# Exploring a nanobody interface with ribosome-binding factor A

The target is ribosome-binding factor A from a Gammaproteobacteria bacterium.

Target sequence: MAREFHRSDRVGEELQRALSEIIRDKLDDPRFRLVTITEVKLTRDLSHARVFVSTLDDTDHKEVVDALGRATGFMRGELGRRLVIRAVPQLHFEYDETLEQGQRLRSLIDEAVADDRQRADDEAD

Starting nanobody, numbered sequentially along the chain: DVQLVESGGGLVQPGGSLRLSCAASESISRILYIAWYRQGPGEQRELVAVIYVSGSTDYADSVKGRFTISRDNAKNMVYLLMSNLRPEDTAVYYCNRQDGDPWGQGTQVTVSS

The two are predicted to dock like this:
Amino acid sequence: MAREFHRSDRVGEELQRALSEIIRDKLDDPRFRLVTITEVKLTRDLSHARVFVSTLDDTDHKEVVDALGRATGFMRGELGRRLVIRAVPQLHFEYDETLEQGQRLRSLIDEAVADDRQRADDEAD
Amino acid sequence: DVQLVESGGGLVQPGGSLRLSCAASESISRILYIAWYRQGPGEQRELVAVIYVSGSTDYADSVKGRFTISRDNAKNMVYLLMSNLRPEDTAVYYCNRQDGDPWGQGTQVTVSS
């Protein structure tokens, strides 16, 4: 792609920082204590933001995403107080499956290696 | 509303330098981004450089390494330092903060021997 740079990508980075601060500083919900925003993807017109999150614990990620979804109005208000922006985007929270999927693939590889070692040991007898 | 007024343009020889100024009517410290654009004769306006609220910057490939955008929040100023100027840099330069904001008068930069 021959684009020189993408403002929506950089604005996403700025929003990621601001939203992370809002979640940490303004949301008093124990489900959010280990929540990390991994990426914010904006539409070109900056009207909608897909906010990808992960958690470092076993908290039900659907429950986390649903709870964040119920707080979008509050978080949009906080964004408007922190940044001068033409229109605060609508926030759509999604769980970031890439980290979990990478760990799952690694676990499957580890099981396959263990199975191969078991077969090799049995054959040596 | 934040008003932005461009200044600092002029006539300069190739290889020369100019610093453009963008004076804001209000605080710029929370403005998500401010950008410099330019429009040459018969051309579409193009994005040149951007400075974000965090201080991060982006540049068009045609000016990278030659132009530097900066901001002074205390003075409500954004600057574009242009070095090693070329005839193709000749344009009216504008600063603006967001899509849909009205354009100012701009400041003319002419690079000619």
């Amino acid at each position: 792609m021959a684009r020189e740079f993408h403002r929506s990508d950089r604005v996403g980075e700025e929003l990621q920082r601001a939203l992370s601060e809002i979640i940490r500083d303004k949301l008093d919900d124990p489900r959010f204590r280990l929540v990390t925003i991994t990426e914010v993807k904006l539409t070109r017109d900056l009207s909608h933001a897909r906010v990808f999150v992960s958690t470092l614990d076993d908290t039900d990620h659907k429950e986390v995403v649903d709870a964040l979804g119920r707080a979008t109005g509050f978080m949009r208000g906080e964004l408007g107080r922190r940044l001068v922006i033409r229109a605060v985007p609508q926030l759509h929270f999604e769980y970031d499956e890439t980290l979990e999927q990478g760990q799952r693939l690694r676990s499957l590889i580890d099981e396959a290696v263990a199975d191969d070692r078991q077969r090799a040991d049995d054959e040596a007898d | 509303d934040v008003q932005l007024v461009e200044s600092g343009g002029g006539l300069v020889q190739p290889g020369g330098s100019l610093r453009l100024s963008c004076a804001a009517s209000e605080s710029i410290s929370r403005i998500l981004y401010i950008a410099w654009y330019r429009q040459g004769p018969g051309e579409q306006r193009e994005l040149v450089a951007v400075i974000y609220v965090s201080g991060s910057t982006d540049y068009a490939d045609s000016v990278k390494g030659r132009f530097t955008i900066s901001r002074d929040n205390a003075k409500n100023m954004v600057y574009l330092l242009m070095s090693n100027l070329r005839p193709e840099d000749t344009a009216v330069y504008y600063c603006n903060r967001q899509d849909g904001d009205p354009w100012g008068q701009g400041t003319q930069v002419t690079v000619s021997s």

All structures and outcomes here come from comparing computed predictions, not from measurements.

## Ile31Val and Ser54Arg

Problem: Could you tell me whether swapping in Ile31Val and Ser54Arg tends to improve or spoil the nanobody's binding?

Solution: It tends to improve predicted binding, and this mutant becomes the running best. Val31 rests against target Val84, as isoleucine does. Position 54, in CDR2, trades a hydrogen bond to target Glu14 for a salt bridge. That pairing plausibly outweighs repulsion from nearby target Arg17, though neither swap is tested alone.

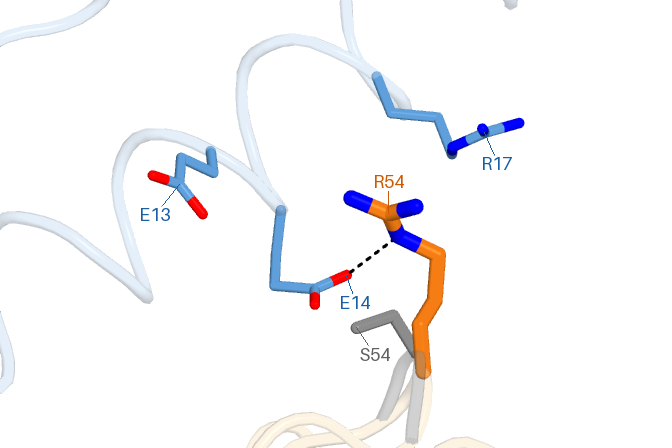
Ser54Arg beside target Glu13, Glu14 and Arg17, with the old side chain gray, the new one orange and target residues blue. In every panel, a dashed line is a polar contact in that particular model; the discussion ignores those that don't recur across predictions.

## Val53Ala and Tyr59Leu

Problem: Assess whether Val53Ala with Tyr59Leu damages binding.

Solution: It does; predicted binding suffers badly, and the mutant has no reliable pose. In the running best, Val53 packs against target Glu14 and Leu83, while Tyr59 only grazes target Phe5. Alanine may be too short to preserve that packing.

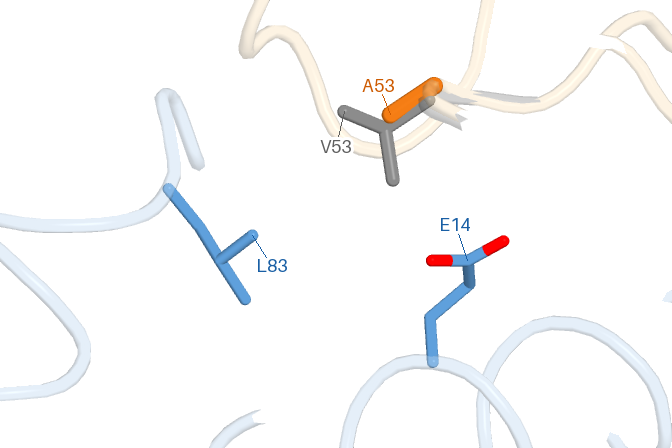
Val53Ala with target Glu14 and Leu83.

## Leu32Tyr and Asp99Glu

Problem: With Leu32Tyr and Asp99Glu, does the binder still hold onto the target as well as before?

Solution: No, it is predicted to hold on far less well, and its placement is uncertain. Leu32, in CDR1, nestles among target Val11, Glu14 and Ile85, while Asp99, in CDR3, forms a salt bridge with target Arg7. Tyrosine may crowd the first site, and the longer glutamate may misalign the second.

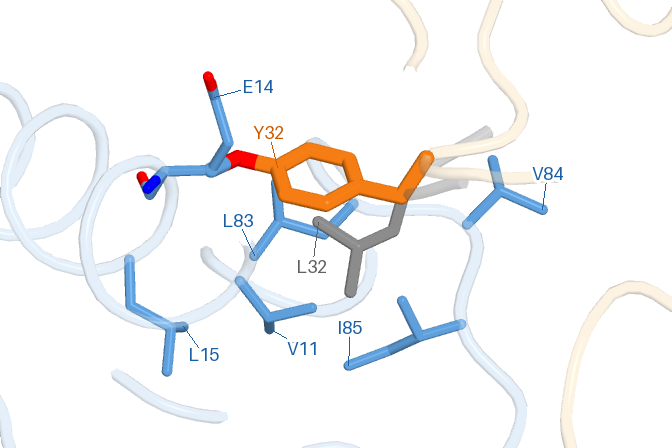
Leu32Tyr among target Val11, Glu14, Leu15, Leu83, Val84 and Ile85.

## Tyr33Glu, Ile34Met and Val50Ile

Problem: Does the mutant carrying Tyr33Glu, Ile34Met and Val50Ile outperform the running best at binding?

Solution: Yes, it is predicted to, and all three swaps carry forward. Tyr33 hydrogen-bonds to target Arg7 and packs against it, Val11 and Leu46; Glu33 keeps only Arg7, now through a salt bridge. Position 34 makes no lasting contact either way, and Ile50 merely brushes Arg7 where valine packs against both it and target Phe5.

The binder also loses Tyr37's hydrogen bond to Arg7, Gln98's packing against target Ile85 and Asp101's salt bridge to target Arg86. The new charge pair may compensate, but its share cannot be separated.

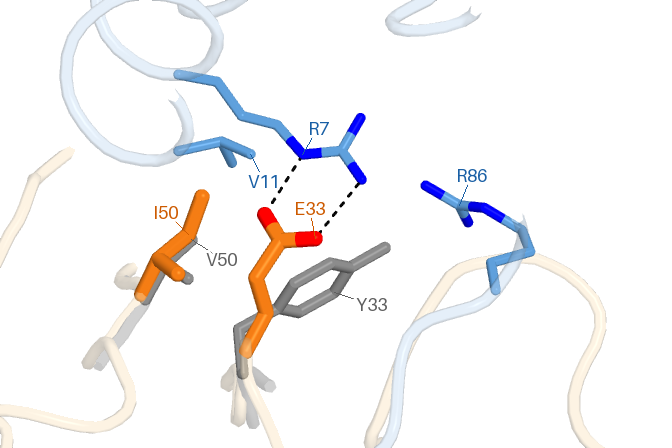
Tyr33Glu and Val50Ile near target Arg7, Val11 and Arg86, with the old binder laid onto the new pose.

## Leu32Ala, Arg97Thr and Asp99Tyr

Problem: Would a mutant with Leu32Ala, Arg97Thr and Asp99Tyr outcompete the running best for the target?

Solution: No, it is expected to lose heavily, and no trustworthy complex emerges. Alanine probably underfills leucine's site between the target's helix and loop. In CDR3, Arg97 only skims target Val84, but Asp99 lies against target Arg86, where losing a negative charge could also hurt.

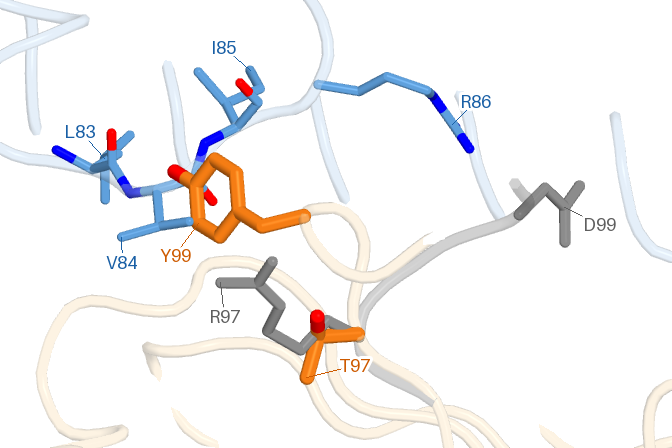
Asp99Tyr and Arg97Thr laid onto the earlier pose, near target Leu83, Val84, Ile85 and Arg86.

## Glu33Pro and Arg54Ser

Problem: Please tell me whether Glu33Pro and Arg54Ser tend to improve or spoil binding.

Solution: They tend to spoil predicted binding severely, leaving the pose unresolved. The swaps remove the charges that pair with target Arg7 and Glu14. Proline also restricts the backbone and might distort CDR1 beside binder Leu32.

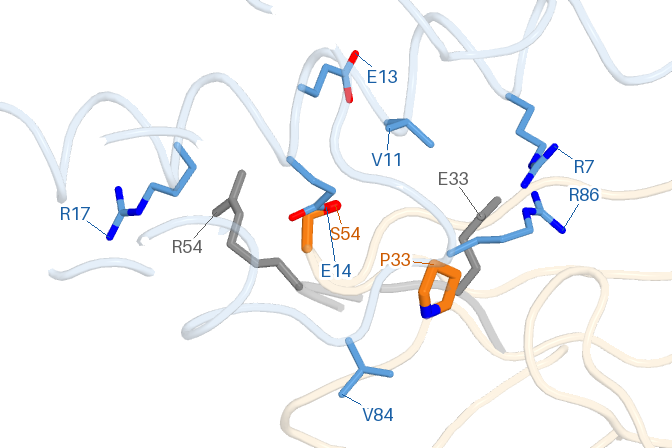
Arg54Ser and Glu33Pro on the earlier pose, with target residues including Arg7, Val11, Glu14 and Arg17.

## Val31Phe and Asp58Thr

Problem: Assess whether Val31Phe plus Asp58Thr harms binding.

Solution: It does; computed binding falls sharply, with no dependable structure to inspect. Phenylalanine may be too bulky for Val31's place against target Val84. Asp58, in CDR2, touches target His6 and forms a salt bridge with target Arg10, which neutral threonine cannot reproduce.

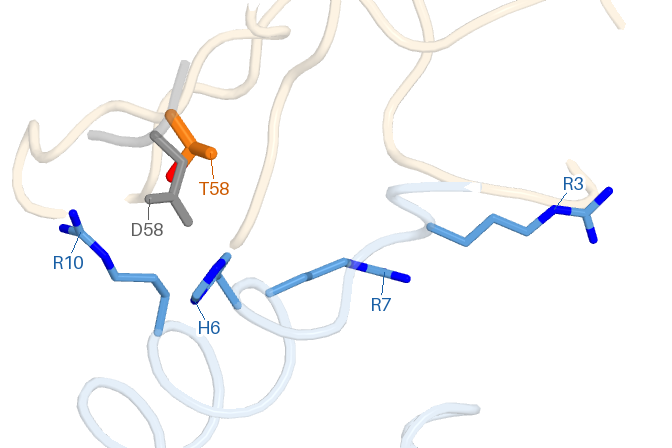
Asp58Thr with target Arg3, His6, Arg7 and Arg10.

## Arg54Gln and Arg97Ile

Problem: Does the Arg54Gln and Arg97Ile mutant hold the target as well as the running best does?

Solution: No, its modelled hold is much weaker. Gln54 still packs against target Glu14 and Arg17, but a backbone hydrogen bond to Glu14 replaces the salt bridge. Position 97 exchanges a glancing contact with target Val84 for a backbone hydrogen bond to target Arg86. The lost charge pair may matter more than these gains.

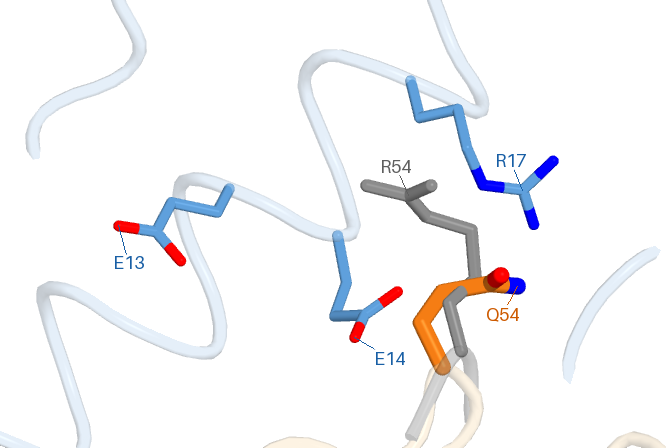
Arg54Gln beside target Glu13, Glu14 and Arg17.

## Glu33Leu, Tyr52Asn and Ser56Gly

Problem: Do Glu33Leu, Tyr52Asn and Ser56Gly let the binder outperform the running best?

Solution: No, it greatly underperforms in predicted binding and cannot be placed with confidence. Leucine cannot pair with the charge of target Arg7, and asparagine lacks the broad ring that Tyr52 lays against target Arg10 and Glu14. Ser56 hardly reaches those two residues, though glycine could loosen CDR2.

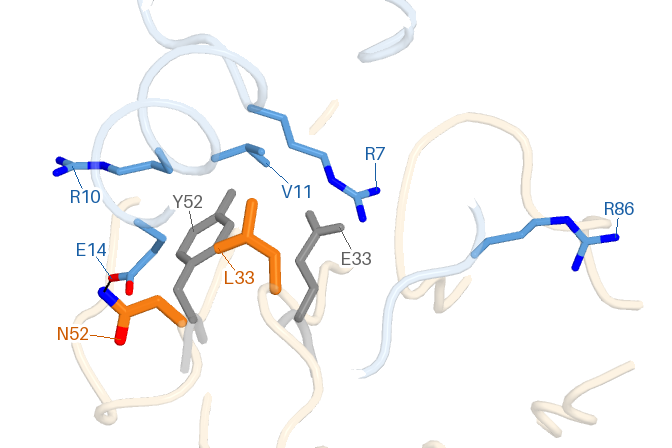
Tyr52Asn and Glu33Leu with target Arg7, Arg10, Val11, Glu14 and Arg86.

## Arg54Gly and Tyr59Lys

Problem: Would the Arg54Gly and Tyr59Lys mutant outcompete the running best?

Solution: No, the prediction is that it would lose. Gly54 offers target Glu14 only a backbone hydrogen bond in place of arginine's packing and salt bridge, and binder Val53 loses its packing against target Leu83. Lys59 grazes target Phe5 where tyrosine has no stable contact, apparently too little to compensate.

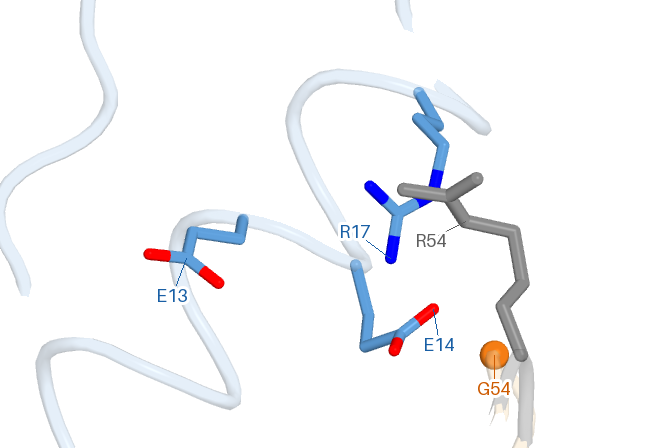
Arg54Gly beside target Glu13, Glu14 and Arg17.

## Glu33Tyr, Asp58Ile and Tyr59Lys

Problem: Could you say whether Glu33Tyr, Asp58Ile and Tyr59Lys tend to improve or spoil binding?

Solution: They tend to spoil it, by a wide predicted margin, and no convincing pose remains. The acids that pair with target Arg7 and Arg10 both disappear, while a lysine arrives at a position with no steady contact. This shift toward positive charge probably suits the arginine-rich surface poorly.

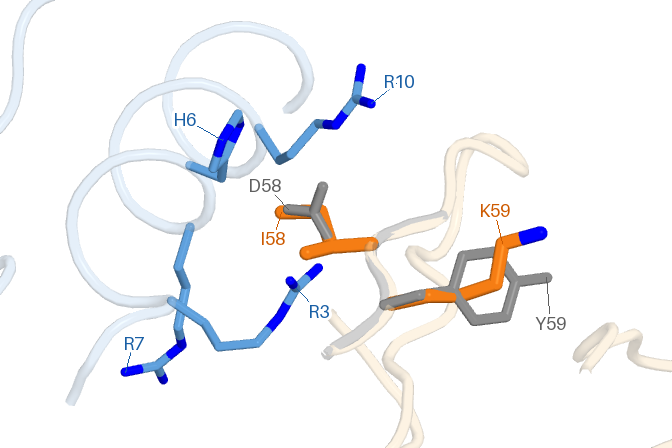
Asp58Ile and Tyr59Lys on the earlier pose, near target Arg3, His6, Arg7 and Arg10.

## Tyr59Asp and Gln98Val

Problem: Assess whether Tyr59Asp with Gln98Val damages binding.

Solution: It doesn't; predicted binding improves, and both swaps join the running best. Position 59, previously without steady contact, now brushes target Arg3 and Phe5. Position 98 shifts its faint contact from target Arg86 to Arg7, and binder Asp58 loses its salt bridge with target Arg10. Extra negative charge near Arg3 might help, but the contacts do not really explain the gain.

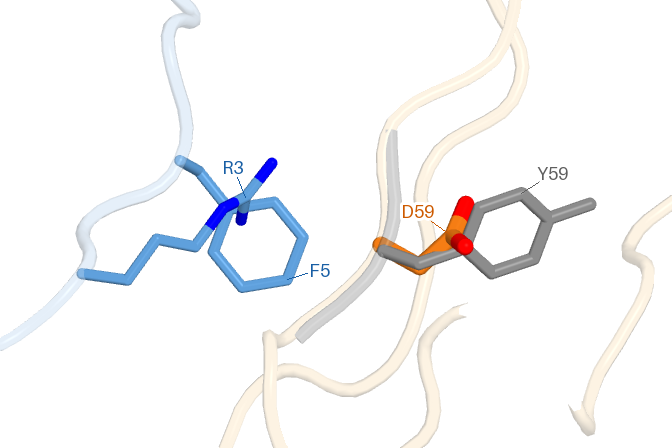
Tyr59Asp with target Arg3 and Phe5.

## Ile50Gln and Val98Gln

Problem: Given Ile50Gln and Val98Gln, does the binder hold on as well as before?

Solution: No, its predicted hold is far weaker. In the running best, Ile50 packs against target Phe5 and Arg7, whereas Gln50 only skims target Arg3 and Arg7. Binder Ala60 also loses its packing against Phe5, and Asp58 its hydrogen bond to the backbone of target His6.

There are gains: Gln98 packs against Arg7, Asp58 recovers its salt bridge with target Arg10, and Asp99 makes a backbone hydrogen bond to target Arg86. Nonpolar packing around Phe5 plausibly matters more.

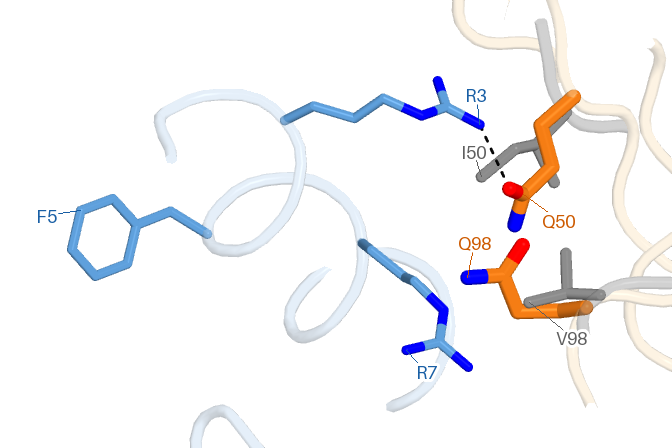
Ile50Gln and Val98Gln with target Arg3, Phe5 and Arg7.

## Glu33Asp and Asp59Asn

Problem: Does the Glu33Asp and Asp59Asn mutant outperform the running best?

Solution: No, it falls far behind in computed binding, and its docking is uncertain. Aspartate keeps Glu33's charge but is one carbon shorter, perhaps too short to reach target Arg7. Asparagine neutralizes position 59 near target Arg3. Either swap could be responsible.

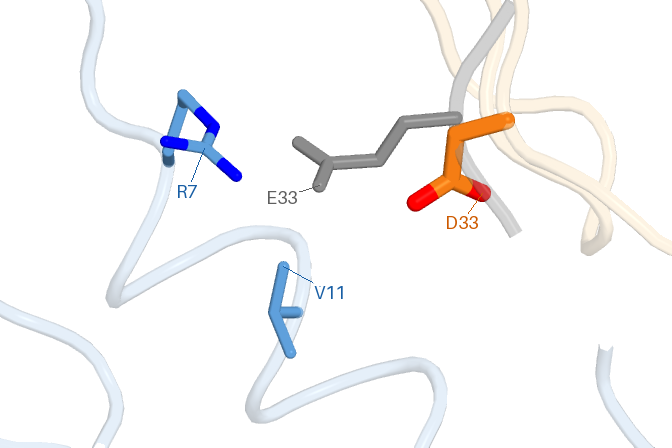
Glu33Asp on the earlier pose, beside target Arg7 and Val11.

## Leu32Arg and Arg54Lys

Problem: Would a binder with Leu32Arg and Arg54Lys outcompete the running best?

Solution: No, it is expected to lose by a long way, with no credible pose. Arg32 would bring a charge to leucine's largely nonpolar site by target Val11 and Ile85, a likely penalty. Lys54 keeps the positive charge but may not reproduce arginine's geometry at target Glu14.

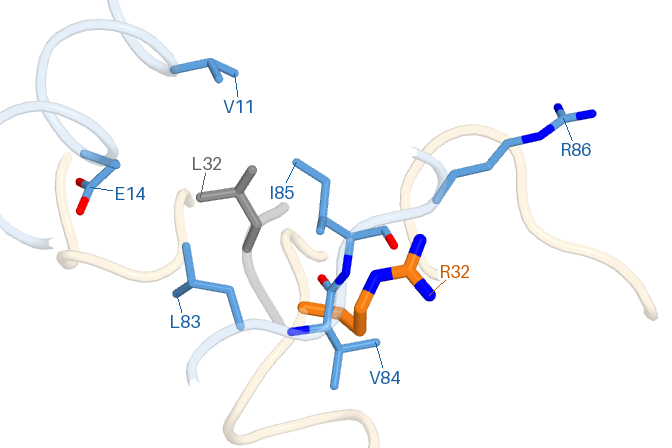
Leu32Arg on the earlier pose, among target Val11, Glu14 and Leu83 through Arg86.

## Arg30Ile and Tyr52Lys

Problem: I would appreciate your view: do Arg30Ile and Tyr52Lys tend to improve or spoil binding?

Solution: They tend to spoil predicted binding greatly, and the arrangement of the complex becomes unclear. Arg30, in CDR1, hydrogen-bonds to the backbone of target Arg81 and lies against target Arg82; isoleucine's side chain cannot make that bond. Lys52 would replace a ring with a positive charge beside target Arg10, possibly causing repulsion.

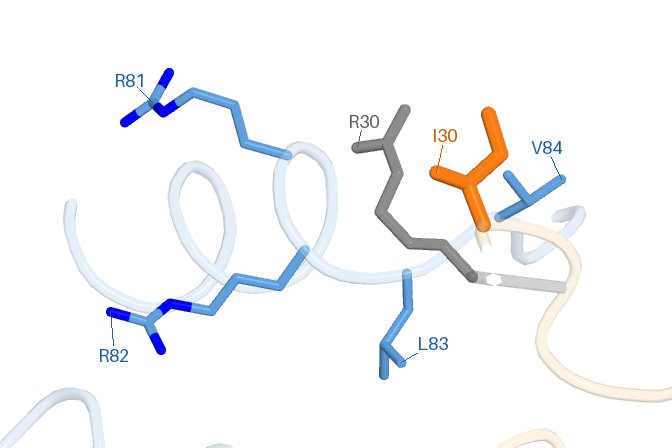
Arg30Ile on the earlier pose, with target Arg81, Arg82, Leu83 and Val84.

## Leu32Trp and Arg97Pro

Problem: Assess whether Leu32Trp with Arg97Pro weakens binding.

Solution: It does; modelled binding suffers greatly, and no well-defined pose is found. Tryptophan may overfill leucine's site and disturb its backbone hydrogen bond with target Val84. Arg97 scarcely meets Val84, but proline could reshape CDR3.

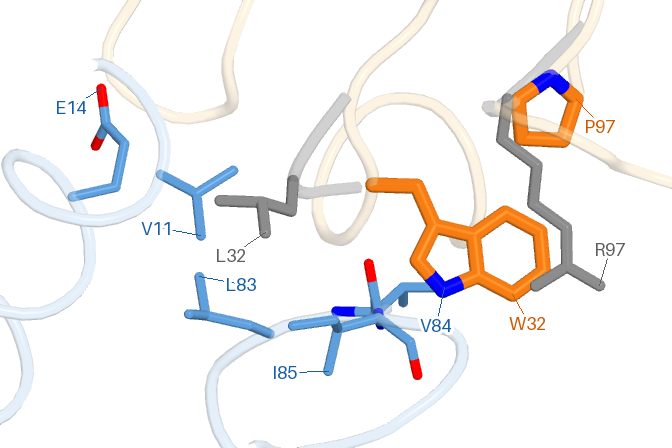
Leu32Trp and Arg97Pro on the earlier pose, near target Val11, Glu14, Leu83, Val84 and Ile85.

## What the target wants from a binder

The overall best design carries Ile31Val, Tyr33Glu, Ile34Met, Val50Ile, Ser54Arg, Tyr59Asp and Gln98Val. It is predicted to bind far better than the starting nanobody, with moderate confidence in its interface.

Final sequence: DVQLVESGGGLVQPGGSLRLSCAASESISRVLEMAWYRQGPGEQRELVAIIYVRGSTDDADSVKGRFTISRDNAKNMVYLLMSNLRPEDTAVYYCNRVDGDPWGQGTQVTVSS

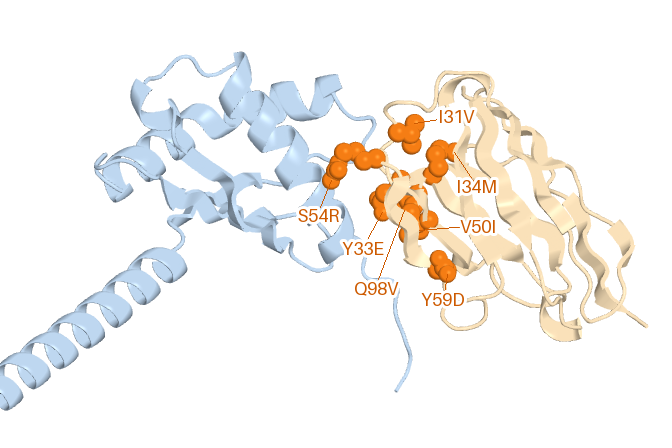
The whole final complex, with the target pale blue, the binder pale orange and side chains that differ from the start as orange spheres.

Because every mutant combines swaps, preferences at single positions are inferences. In CDR1, the predictions favor Arg30, a compact Val31 and Leu32, with positions 30 and 32 hydrogen-bonding backbone to backbone with target Val84. Position 32 seems to need a medium-sized nonpolar side chain, since mutants with alanine, tyrosine, tryptophan or arginine there all fare far worse.

They also favor complementary charges with enough reach: Glu33 for target Arg7, Arg54 for target Glu14, and acidic residues at 58, 59 and 61 near target Arg3. Packing completes the interface, with binder Leu47, Ile50 and Ala60 around target Phe5, Tyr52 against target Arg10 and Glu14, and Val53 against target Glu14 and Leu83.

The predictions argue against resizing Leu32, shortening or neutralizing Glu33, replacing Arg54, making position 50 polar, or shifting the binder toward positive charge where it faces target Arg3, Arg7 and Arg10.